The target is a helix-turn-helix DNA binding domain protein.

Target sequence: MMNDILKEIMTELDKLWNAEIDKAESTCDAGTFEVSRNHSSRAHGIHLAEQIVRTAFFKRGYVVSDE

Starting nanobody, numbered sequentially along the chain: QVQLVESGGGLVQAGGSLRLSCAASGRTSNIFGTGWFRQAPGKEREIVGAIGSSDGKTYYADSVRGRVTISRDYAQNTVYLQMNSLKPEDTAVYYCAALAAEYDSGSGRRPIKVYWGQGTQVTVSS

Modelled complex:
């Protein structure tokens, strides 16, 4: 139940992170470096959110299944 | 990138006390929280309690609330579990765990992982 919720949240955050990284790469390849840096900053923010979620669940004994 | 070593386990009589230690080494600056888990034979591993690295706040499972205390020593990178009023039901292997980020130099991503110690046996006799 709570492990399923944690897994769902992390899956959705990973999807958002991958989308931002893909956009950072494509806009870097196209030479629009300011736009690329914006996407990299968003990806960093998503990693911070992952940290917050994982810590809250870990403190209550919930971990991702591969751990 | 983080290594954890538990110590302090052993045999103790019911009603007694025991202090477990979890010494962390390696990239300890990236630890977000440290927790104690236990697993009795034939049972699922369960949390005993945890402490957050940034806020120092503790969390305890209902089964041990009031009988255990988690504290830390920053100078030694060590987290302690003080257990009092021990019961035969507390008999288990106790594991220290740390939630930490690591740097994957191949991708630049910082995956978040749980690092486990090897465990220390606690046996409470009646």
């Amino acid at each position: 139940m709570m492990n399923d919720i944690l897994k769902e949240i992390m899956t959705e955050l990973d999807k958002l992170w991958n989308a931002e990284i893909d956009k950072a790469e494509s806009t870097c390849d196209a030479g629009t470096f300011e736009v690329s840096r914006n996407h990299s900053s968003r990806a960093h923010g998503i990693h911070l959110a992952e940290q917050i979620v994982r810590t809250a669940f870990f403190k209550r004994g919930y971990v991702v299944s591969d751990e | 990138q983080v290594q954890l070593v538990e110590s302090g386990g052993g045999l103790v009589q019911a009603g007694g006390s025991l202090r477990l230690s979890c010494a962390a080494s390696g990239r300890t600056s990236n630890i977000f929280g440290t927790g104690w888990f236990r697993q009795a034979p034939g049972k699922e591993r369960e949390i005993v309690g945890a402490i957050g690295s940034s806020d120092g706040k503790t969390y305890y499972a209902d089964s041990v609330r009031g009988r255990v205390t988690i504290s830390r020593d920053y100078a030694q990178n060590t987290v302690y579990l003080q257990m009092n009023s021990l019961k035969p039901e507390d008999t288990a292997v106790y594991y220290c765990a740390a939630l930490a980020a690591e740097y994957d130099s191949g991708s630049g991503r910082r995956p978040i992982k749980v690092y486990w110690g090897q465990g220390t046996q606690v046996t409470v006799s009646s």

All structures here are computed models, and the binding outcomes drawn from them are predictions rather than measurements.

## Candidate 1: position 110

The replacement Arg110Pro, in the binder's CDR3, is computed to be favorable relative to the starting design. Both side chains only graze target His47, but neighboring binder Arg109 gains a salt bridge with target Glu50. Proline restricts the backbone and may hold the loop in a shape that suits this pairing. The candidate becomes the current lead.

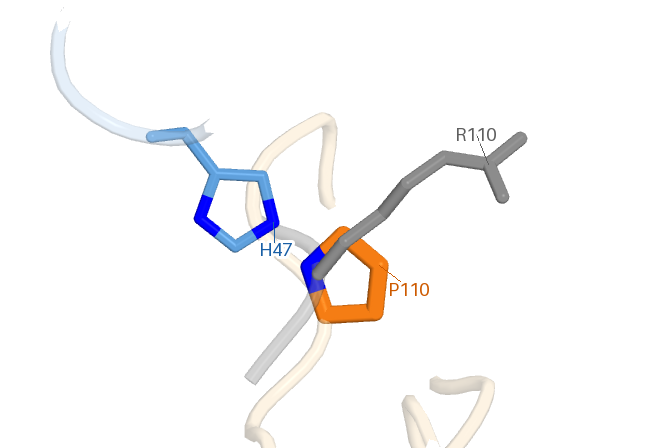
Arg110Pro beside target His47, with the old side chain gray, the new one orange and target residues blue, as in all close-ups. Dashes in these pictures mark polar contacts in a single prediction; a bond that most other predictions lack is treated as absent in the text.

## Candidate 2: position 101

Ala101Thr in CDR3 leaves predicted affinity essentially unchanged. Neither alanine nor the larger, hydroxyl-bearing threonine makes a lasting contact with the target in this setting. The current lead is retained.

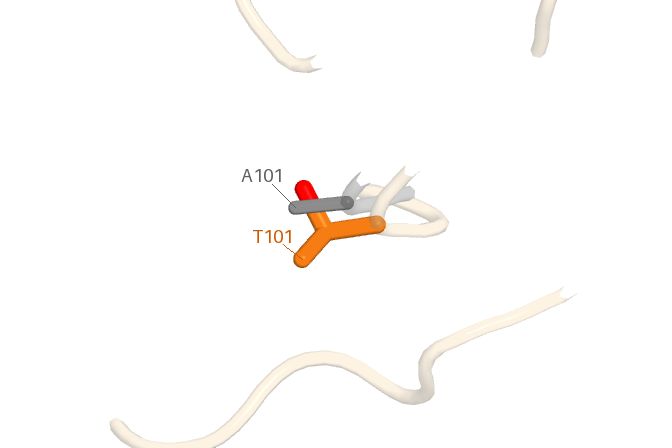
Ala101Thr, with no target residue near enough to be drawn.

## Candidate 3: positions 34, 50 and 109

Thr34Ile in CDR1, Ala50Gly in CDR2 and Arg109His in CDR3 are together about level with the current lead by the score. Binder residue 34 stays at the fringe of target Phe58, and glycine gives up most of alanine's contact with target Lys59. Histidine trades arginine's salt bridges to target Asp14 and Glu50 for a hydrogen bond to Glu50, while still lying against Trp17 and His47. Binder Pro110 gains packing on target His47 as binder Ile112 loses it. Gains and losses may cancel, and none of the replacements is kept.

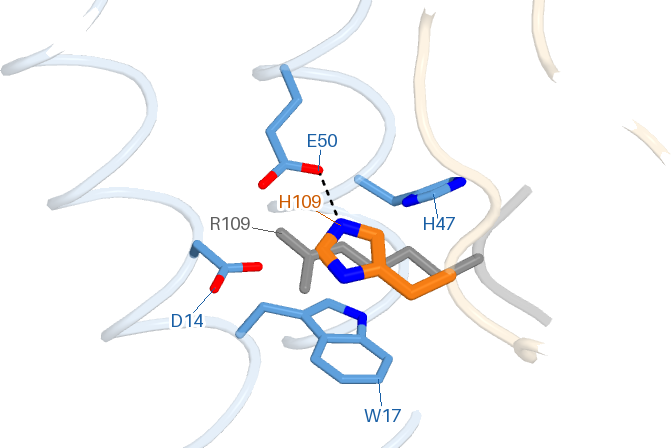
Arg109His with target Asp14, Trp17, His47 and Glu50.

## Candidate 4: position 99

With Leu99His in CDR3, predicted affinity decreases sharply. In the current lead, leucine rests against target Arg54, Thr55 and Phe58. The candidate cannot be placed reliably on the target, so its contacts are unknown. A polar imidazole is plausibly a poor substitute for an aliphatic group beside a phenyl ring, and leucine stays.

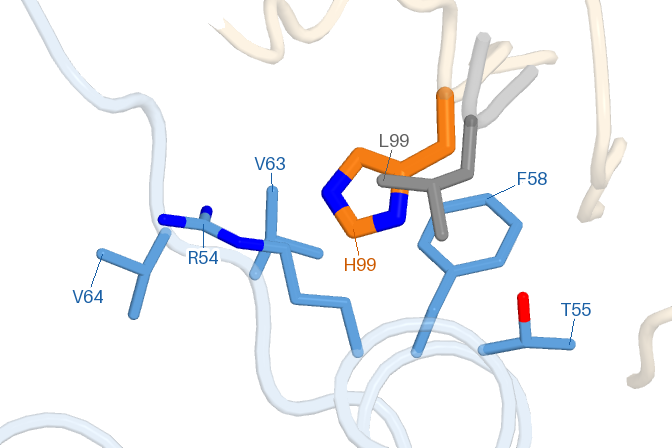
Leu99His with target Arg54, Thr55, Phe58, Val63 and Val64.

## Candidate 5: positions 59, 109 and 114

Combining Tyr59Trp in CDR2 with Arg109Asn and Val114His in CDR3 is far inferior by the score. In the current lead, binder Tyr59 contacts target Lys59 and Arg60, binder Arg109 pairs with target Asp14 and Glu50, and binder Val114 meets target Phe58, Val63 and Glu67. No dependable binding geometry emerges for the candidate, which is dropped. Lost charge or added bulk could each contribute.

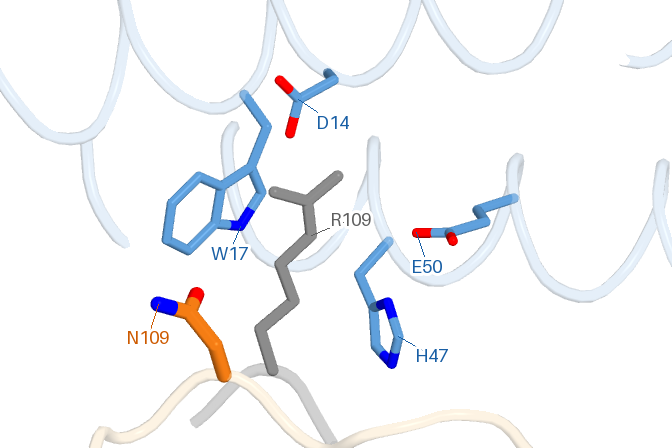
Arg109Asn, laid onto the current lead's pose, with target Asp14, Trp17, His47 and Glu50.

## Candidate 6: positions 35 and 59

Gly35Pro in CDR1 plus Tyr59Ala in CDR2 is computed to be strongly unfavorable. Alanine lacks the ring that lay against target Lys59 and Arg60, and proline may strain the backbone where glycine only brushed target Phe58. The modeled complex is too uncertain to support either explanation, and neither replacement is adopted.

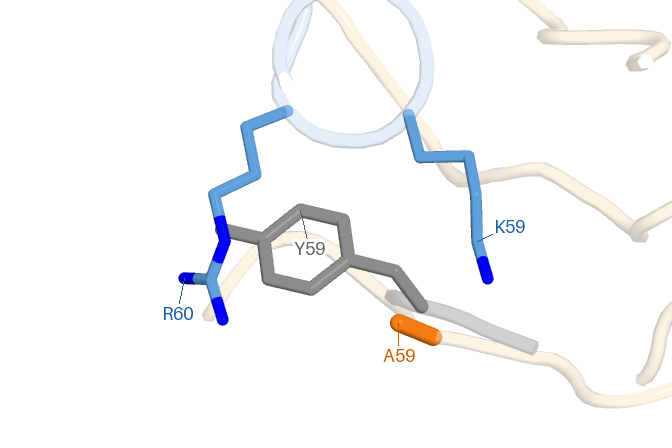
Tyr59Ala, superimposed on the current lead's pose, with target Lys59 and Arg60.

## Candidate 7: positions 99, 108 and 112

The CDR3 replacements Leu99His, Gly108Ser and Ile112Thr greatly decrease predicted affinity. In the current lead, Gly108 has no stable partner, whereas Ile112 sits against target His47, Glu50, Gln51 and Arg54, beside the patch covered by binder Leu99. The candidate's placement is unresolved, and it is set aside. Leu99His alone already carries a large penalty, so the result says little about the other two.

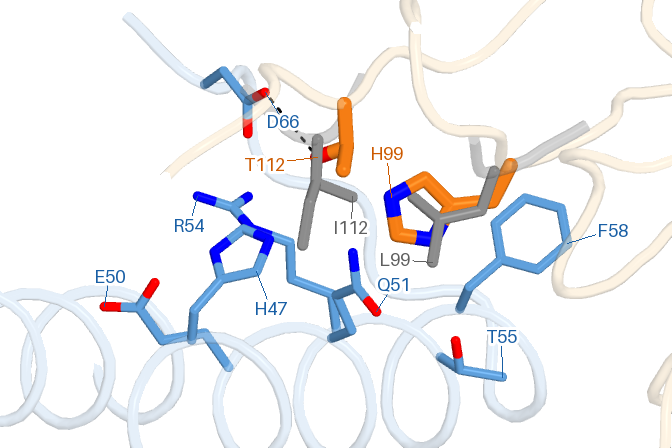
Leu99His and Ile112Thr with target His47, Glu50, Gln51, Arg54, Thr55, Phe58 and Asp66.

## Candidate 8: positions 99 and 109

A candidate carrying Leu99Glu and Arg109Met in CDR3 is markedly inferior by the score. It yields no trustworthy complex and is not kept. Glutamate would put a charge beside target Phe58, and methionine cannot form arginine's salt bridges with target Asp14 and Glu50. Since candidate 3 tolerates losing that arginine, position 99 is the likelier cause, though it is not isolated here.

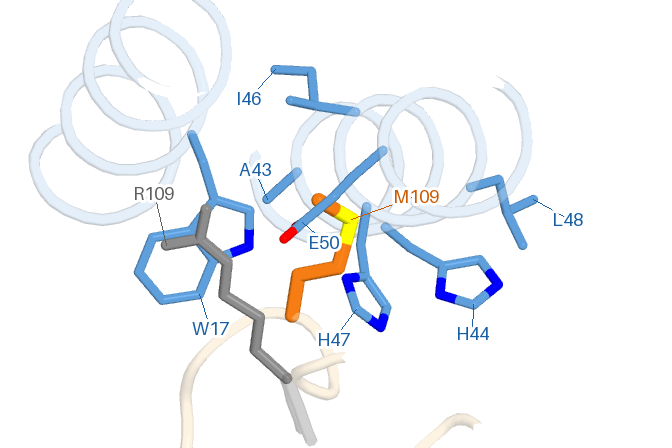
Arg109Met, overlaid on the current lead's pose, with target residues including Trp17, His47 and Glu50.

## Candidate 9: positions 59 and 111

With Tyr59His in CDR2 and Pro111Leu in CDR3, predicted affinity increases. Histidine keeps the packing against target Lys59 and Arg60 and adds a hydrogen bond to the backbone of that lysine. Leucine reaches target Asp66, where proline had no persistent contact.

Elsewhere, binder Phe37 gains contact with target Val63, binder Ala50 meets target Phe58, and binder Tyr103 hydrogen-bonds to target Gln51. Binder Arg109 and Val114 lose their packing on target His47 and Phe58, respectively. The benefit may come from either replacement or both, and both enter the current lead.

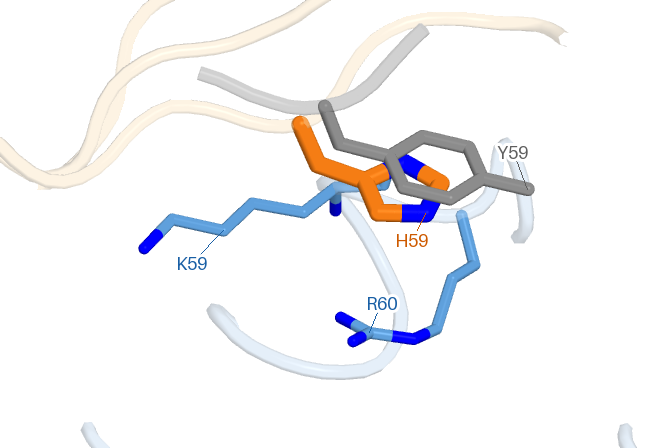
Tyr59His with target Lys59 and Arg60.

## Candidate 10: positions 52 and 110

Pairing Gly52Ser in CDR2 with the CDR3 reversion Pro110Arg is computed to be highly unfavorable. In the current lead, Pro110 lies against target Trp17 and His47, and Gly52 skims target Thr55 and Lys59. The candidate has no reliable docked arrangement. Serine may crowd the interface and arginine may loosen the loop; both are discarded.

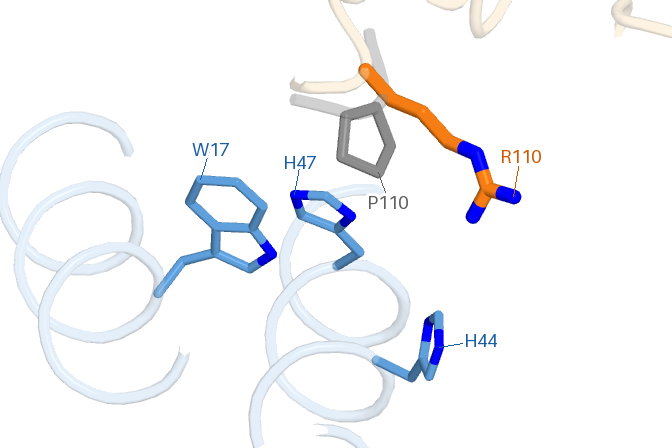
Pro110Arg with target Trp17, His44 and His47.

## Candidate 11: position 33

Gly33Leu in CDR1 decreases predicted affinity steeply. Leucine packs against target Thr55 and Phe58, where glycine hardly reached Phe58, but the binder shifts. Binder Ala50 loses its contact with target Lys59, binder Lys57 loses a backbone hydrogen bond to the same residue, and binder His59 leaves target Arg60. In this background the added bulk appears to cost more along CDR2 than it gains locally, and the current lead stands.

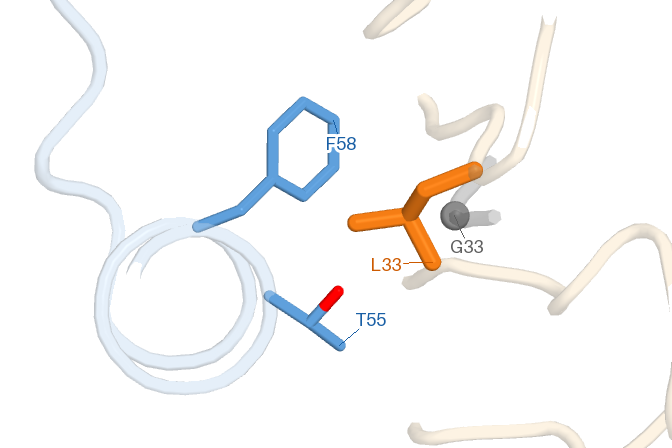
Gly33Leu with target Thr55 and Phe58.

## Candidate 12: positions 33 and 112

Gly33Ala in CDR1 with Ile112Leu in CDR3 is inferior by the score. Alanine gains packing on target Phe58. Leucine keeps contact with target Gln51 and Arg54 but loses His47 and Glu50, and the backbone hydrogen bonding at this position moves from target Asp66 to Arg54. The contacts that binder Phe37, Ala50 and Tyr103 gained in candidate 9 also disappear. Isoleucine's branching may fit this site better, although the two effects cannot be separated. Neither replacement is retained.

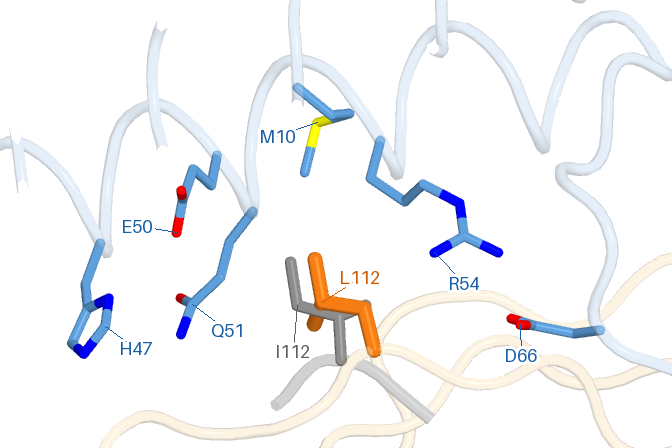
Ile112Leu with target Met10, His47, Glu50, Gln51, Arg54 and Asp66.

## Candidate 13: positions 33, 101 and 114

Gly33Leu in CDR1, joined by Ala101Thr and Val114Gly in CDR3, is superior by the score. Leucine again covers target Thr55 and Phe58. Threonine hydrogen-bonds to target His47 and Gln51, which alanine only grazed. Glycine gives up valine's packing on target Val63 and Ser65 but preserves the backbone hydrogen bond to Ser65, and binder Ala97 now reaches target Val63. Binder Ala50 and Lys57 again lose hold of target Lys59, and binder Ile47 leaves target Gly61.

Alone, Gly33Leu is strongly unfavorable and Ala101Thr is neutral in an earlier lead, so context evidently matters. Removing the valine may let the binder settle in a way that accommodates both, but no candidate tests Val114Gly separately. All three pass into the current lead.

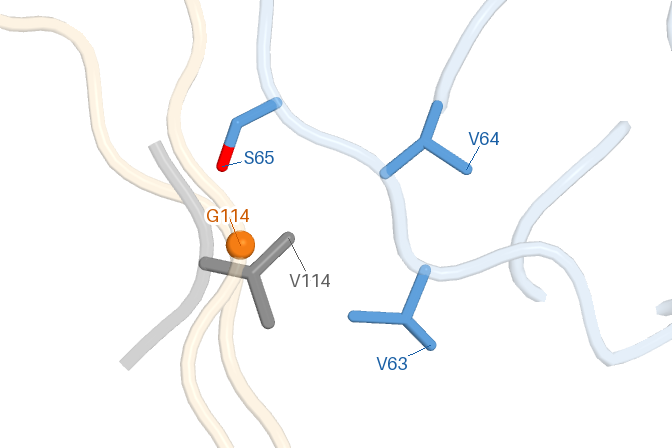
Val114Gly with target Val63, Val64 and Ser65.

## Candidate 14: positions 59, 110 and 113

When His59Tyr in CDR2 accompanies Pro110Arg and Lys113Tyr in CDR3, predicted affinity decreases. Either ring at binder position 59 contacts target Lys59. Arginine keeps proline's contact with target His47 but loses Trp17. Binder Tyr113 lies against target Ser65, in place of lysine's hydrogen bond to the backbone of target Asp66. These losses may outweigh new packing between binder Arg109 and target Asp14, and the current lead is unchanged.

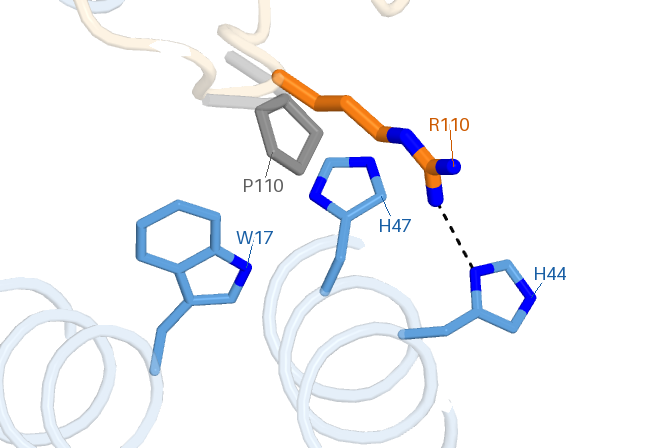
Pro110Arg beside target Trp17, His44 and His47.

## Candidate 15: position 59

On its own, His59Tyr is computed to be unfavorable. Contact with target Lys59 persists, so local packing does not explain the result. Farther away, binder Ala50 loses target Phe58, and binder Leu111 and Ile112 lose packing and backbone pairing, respectively, with target Asp66. Binder Leu99 gains target Val63, and the Ile112 backbone bonds to target Arg54. The larger ring may alter how the binder sits. Histidine is kept.

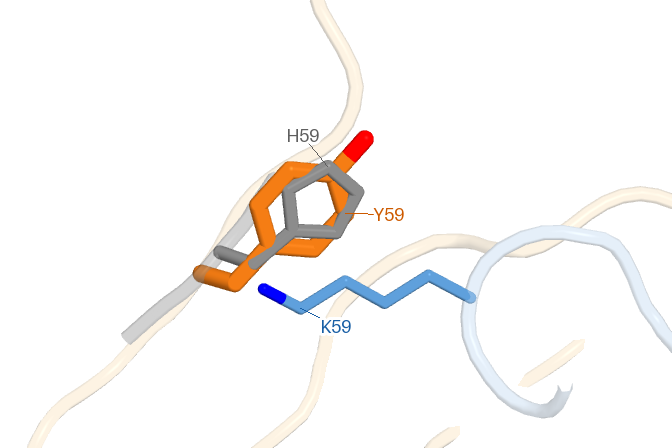
His59Tyr with target Lys59.

## Candidate 16: positions 32 and 112

Phe32Tyr in CDR1 with Ile112Thr in CDR3 is far inferior by the score. Tyrosine contacts target Gln51 as phenylalanine does. Threonine engages only target Arg54, giving up packing on His47, Glu50 and Gln51 and the backbone hydrogen bonds with Asp66. Binder Thr101 also loses target His47, although binder Lys113 gains packing on target Asp66. The smaller, more polar residue at 112 is the probable but unproven cause, and the pair is dropped.

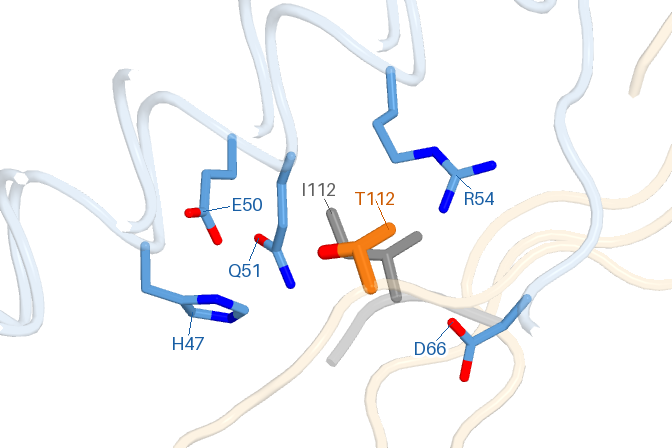
Ile112Thr with target His47, Glu50, Gln51, Arg54 and Asp66.

## Candidate 17: position 110

Pro110Tyr in CDR3 decreases predicted affinity. Despite its size, tyrosine makes only glancing contact with target Trp17 and His47, where proline packs. Binder Arg109 loses target Trp17 and its salt bridge to Glu50, and binder Ile112 loses target His47. As with arginine at this position, the result suggests that proline helps position its neighbors, and proline stays.

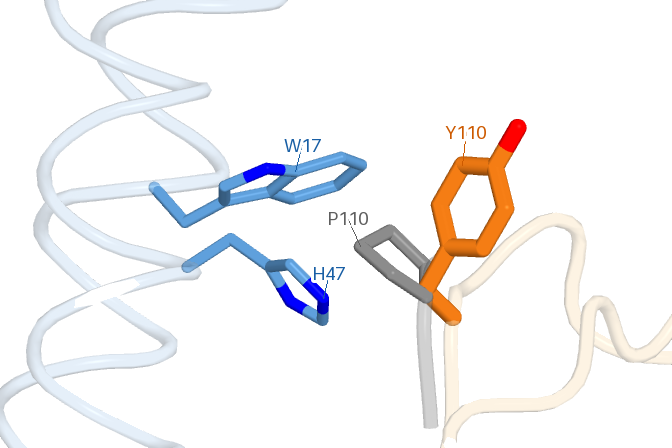
Pro110Tyr with target Trp17 and His47.

## The final design and what the predictions favor

Candidate 13 is the best design overall, with predicted affinity far above that of the start. It carries Gly33Leu, Tyr59His, Ala101Thr, Arg110Pro, Pro111Leu and Val114Gly.

Final sequence: QVQLVESGGGLVQAGGSLRLSCAASGRTSNIFLTGWFRQAPGKEREIVGAIGSSDGKTHYADSVRGRVTISRDYAQNTVYLQMNSLKPEDTAVYYCAALATEYDSGSGRPLIKGYWGQGTQVTVSS

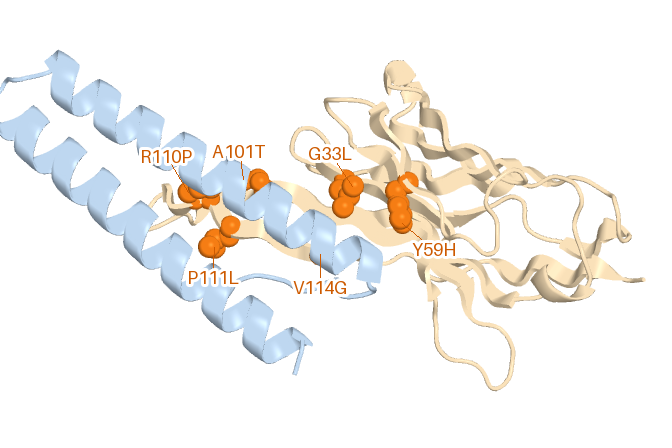
The whole final complex, with the target pale blue, the binder pale orange and side chains that differ from the start as orange spheres.

The predictions favor nonpolar cover for target Phe58 and Val63, supplied by binder Leu33, Phe37, Ala50, Ala97, Leu99 and Trp116. Leu33 is favored only in company with Thr101, which hydrogen-bonds to target His47 and Gln51, and Gly114. At binder position 59, histidine is preferred to tyrosine.

In CDR3, the models favor a rigid proline at 110 against target Trp17 and His47, and a branched, hydrophobic isoleucine at 112 against target His47, Glu50, Gln51 and Arg54. Binder residues 111 to 114 follow target Ser65 and Asp66, largely through hydrogen bonds involving the backbone. Binder Arg109 complements target Asp14 and Glu50, though histidine is tolerated in one combination.

The predictions argue against a polar or charged residue at binder position 99, arginine or tyrosine at 110, and leucine at 33 without accompanying changes. On the weaker evidence of combined replacements, they also disfavor leucine or threonine at 112.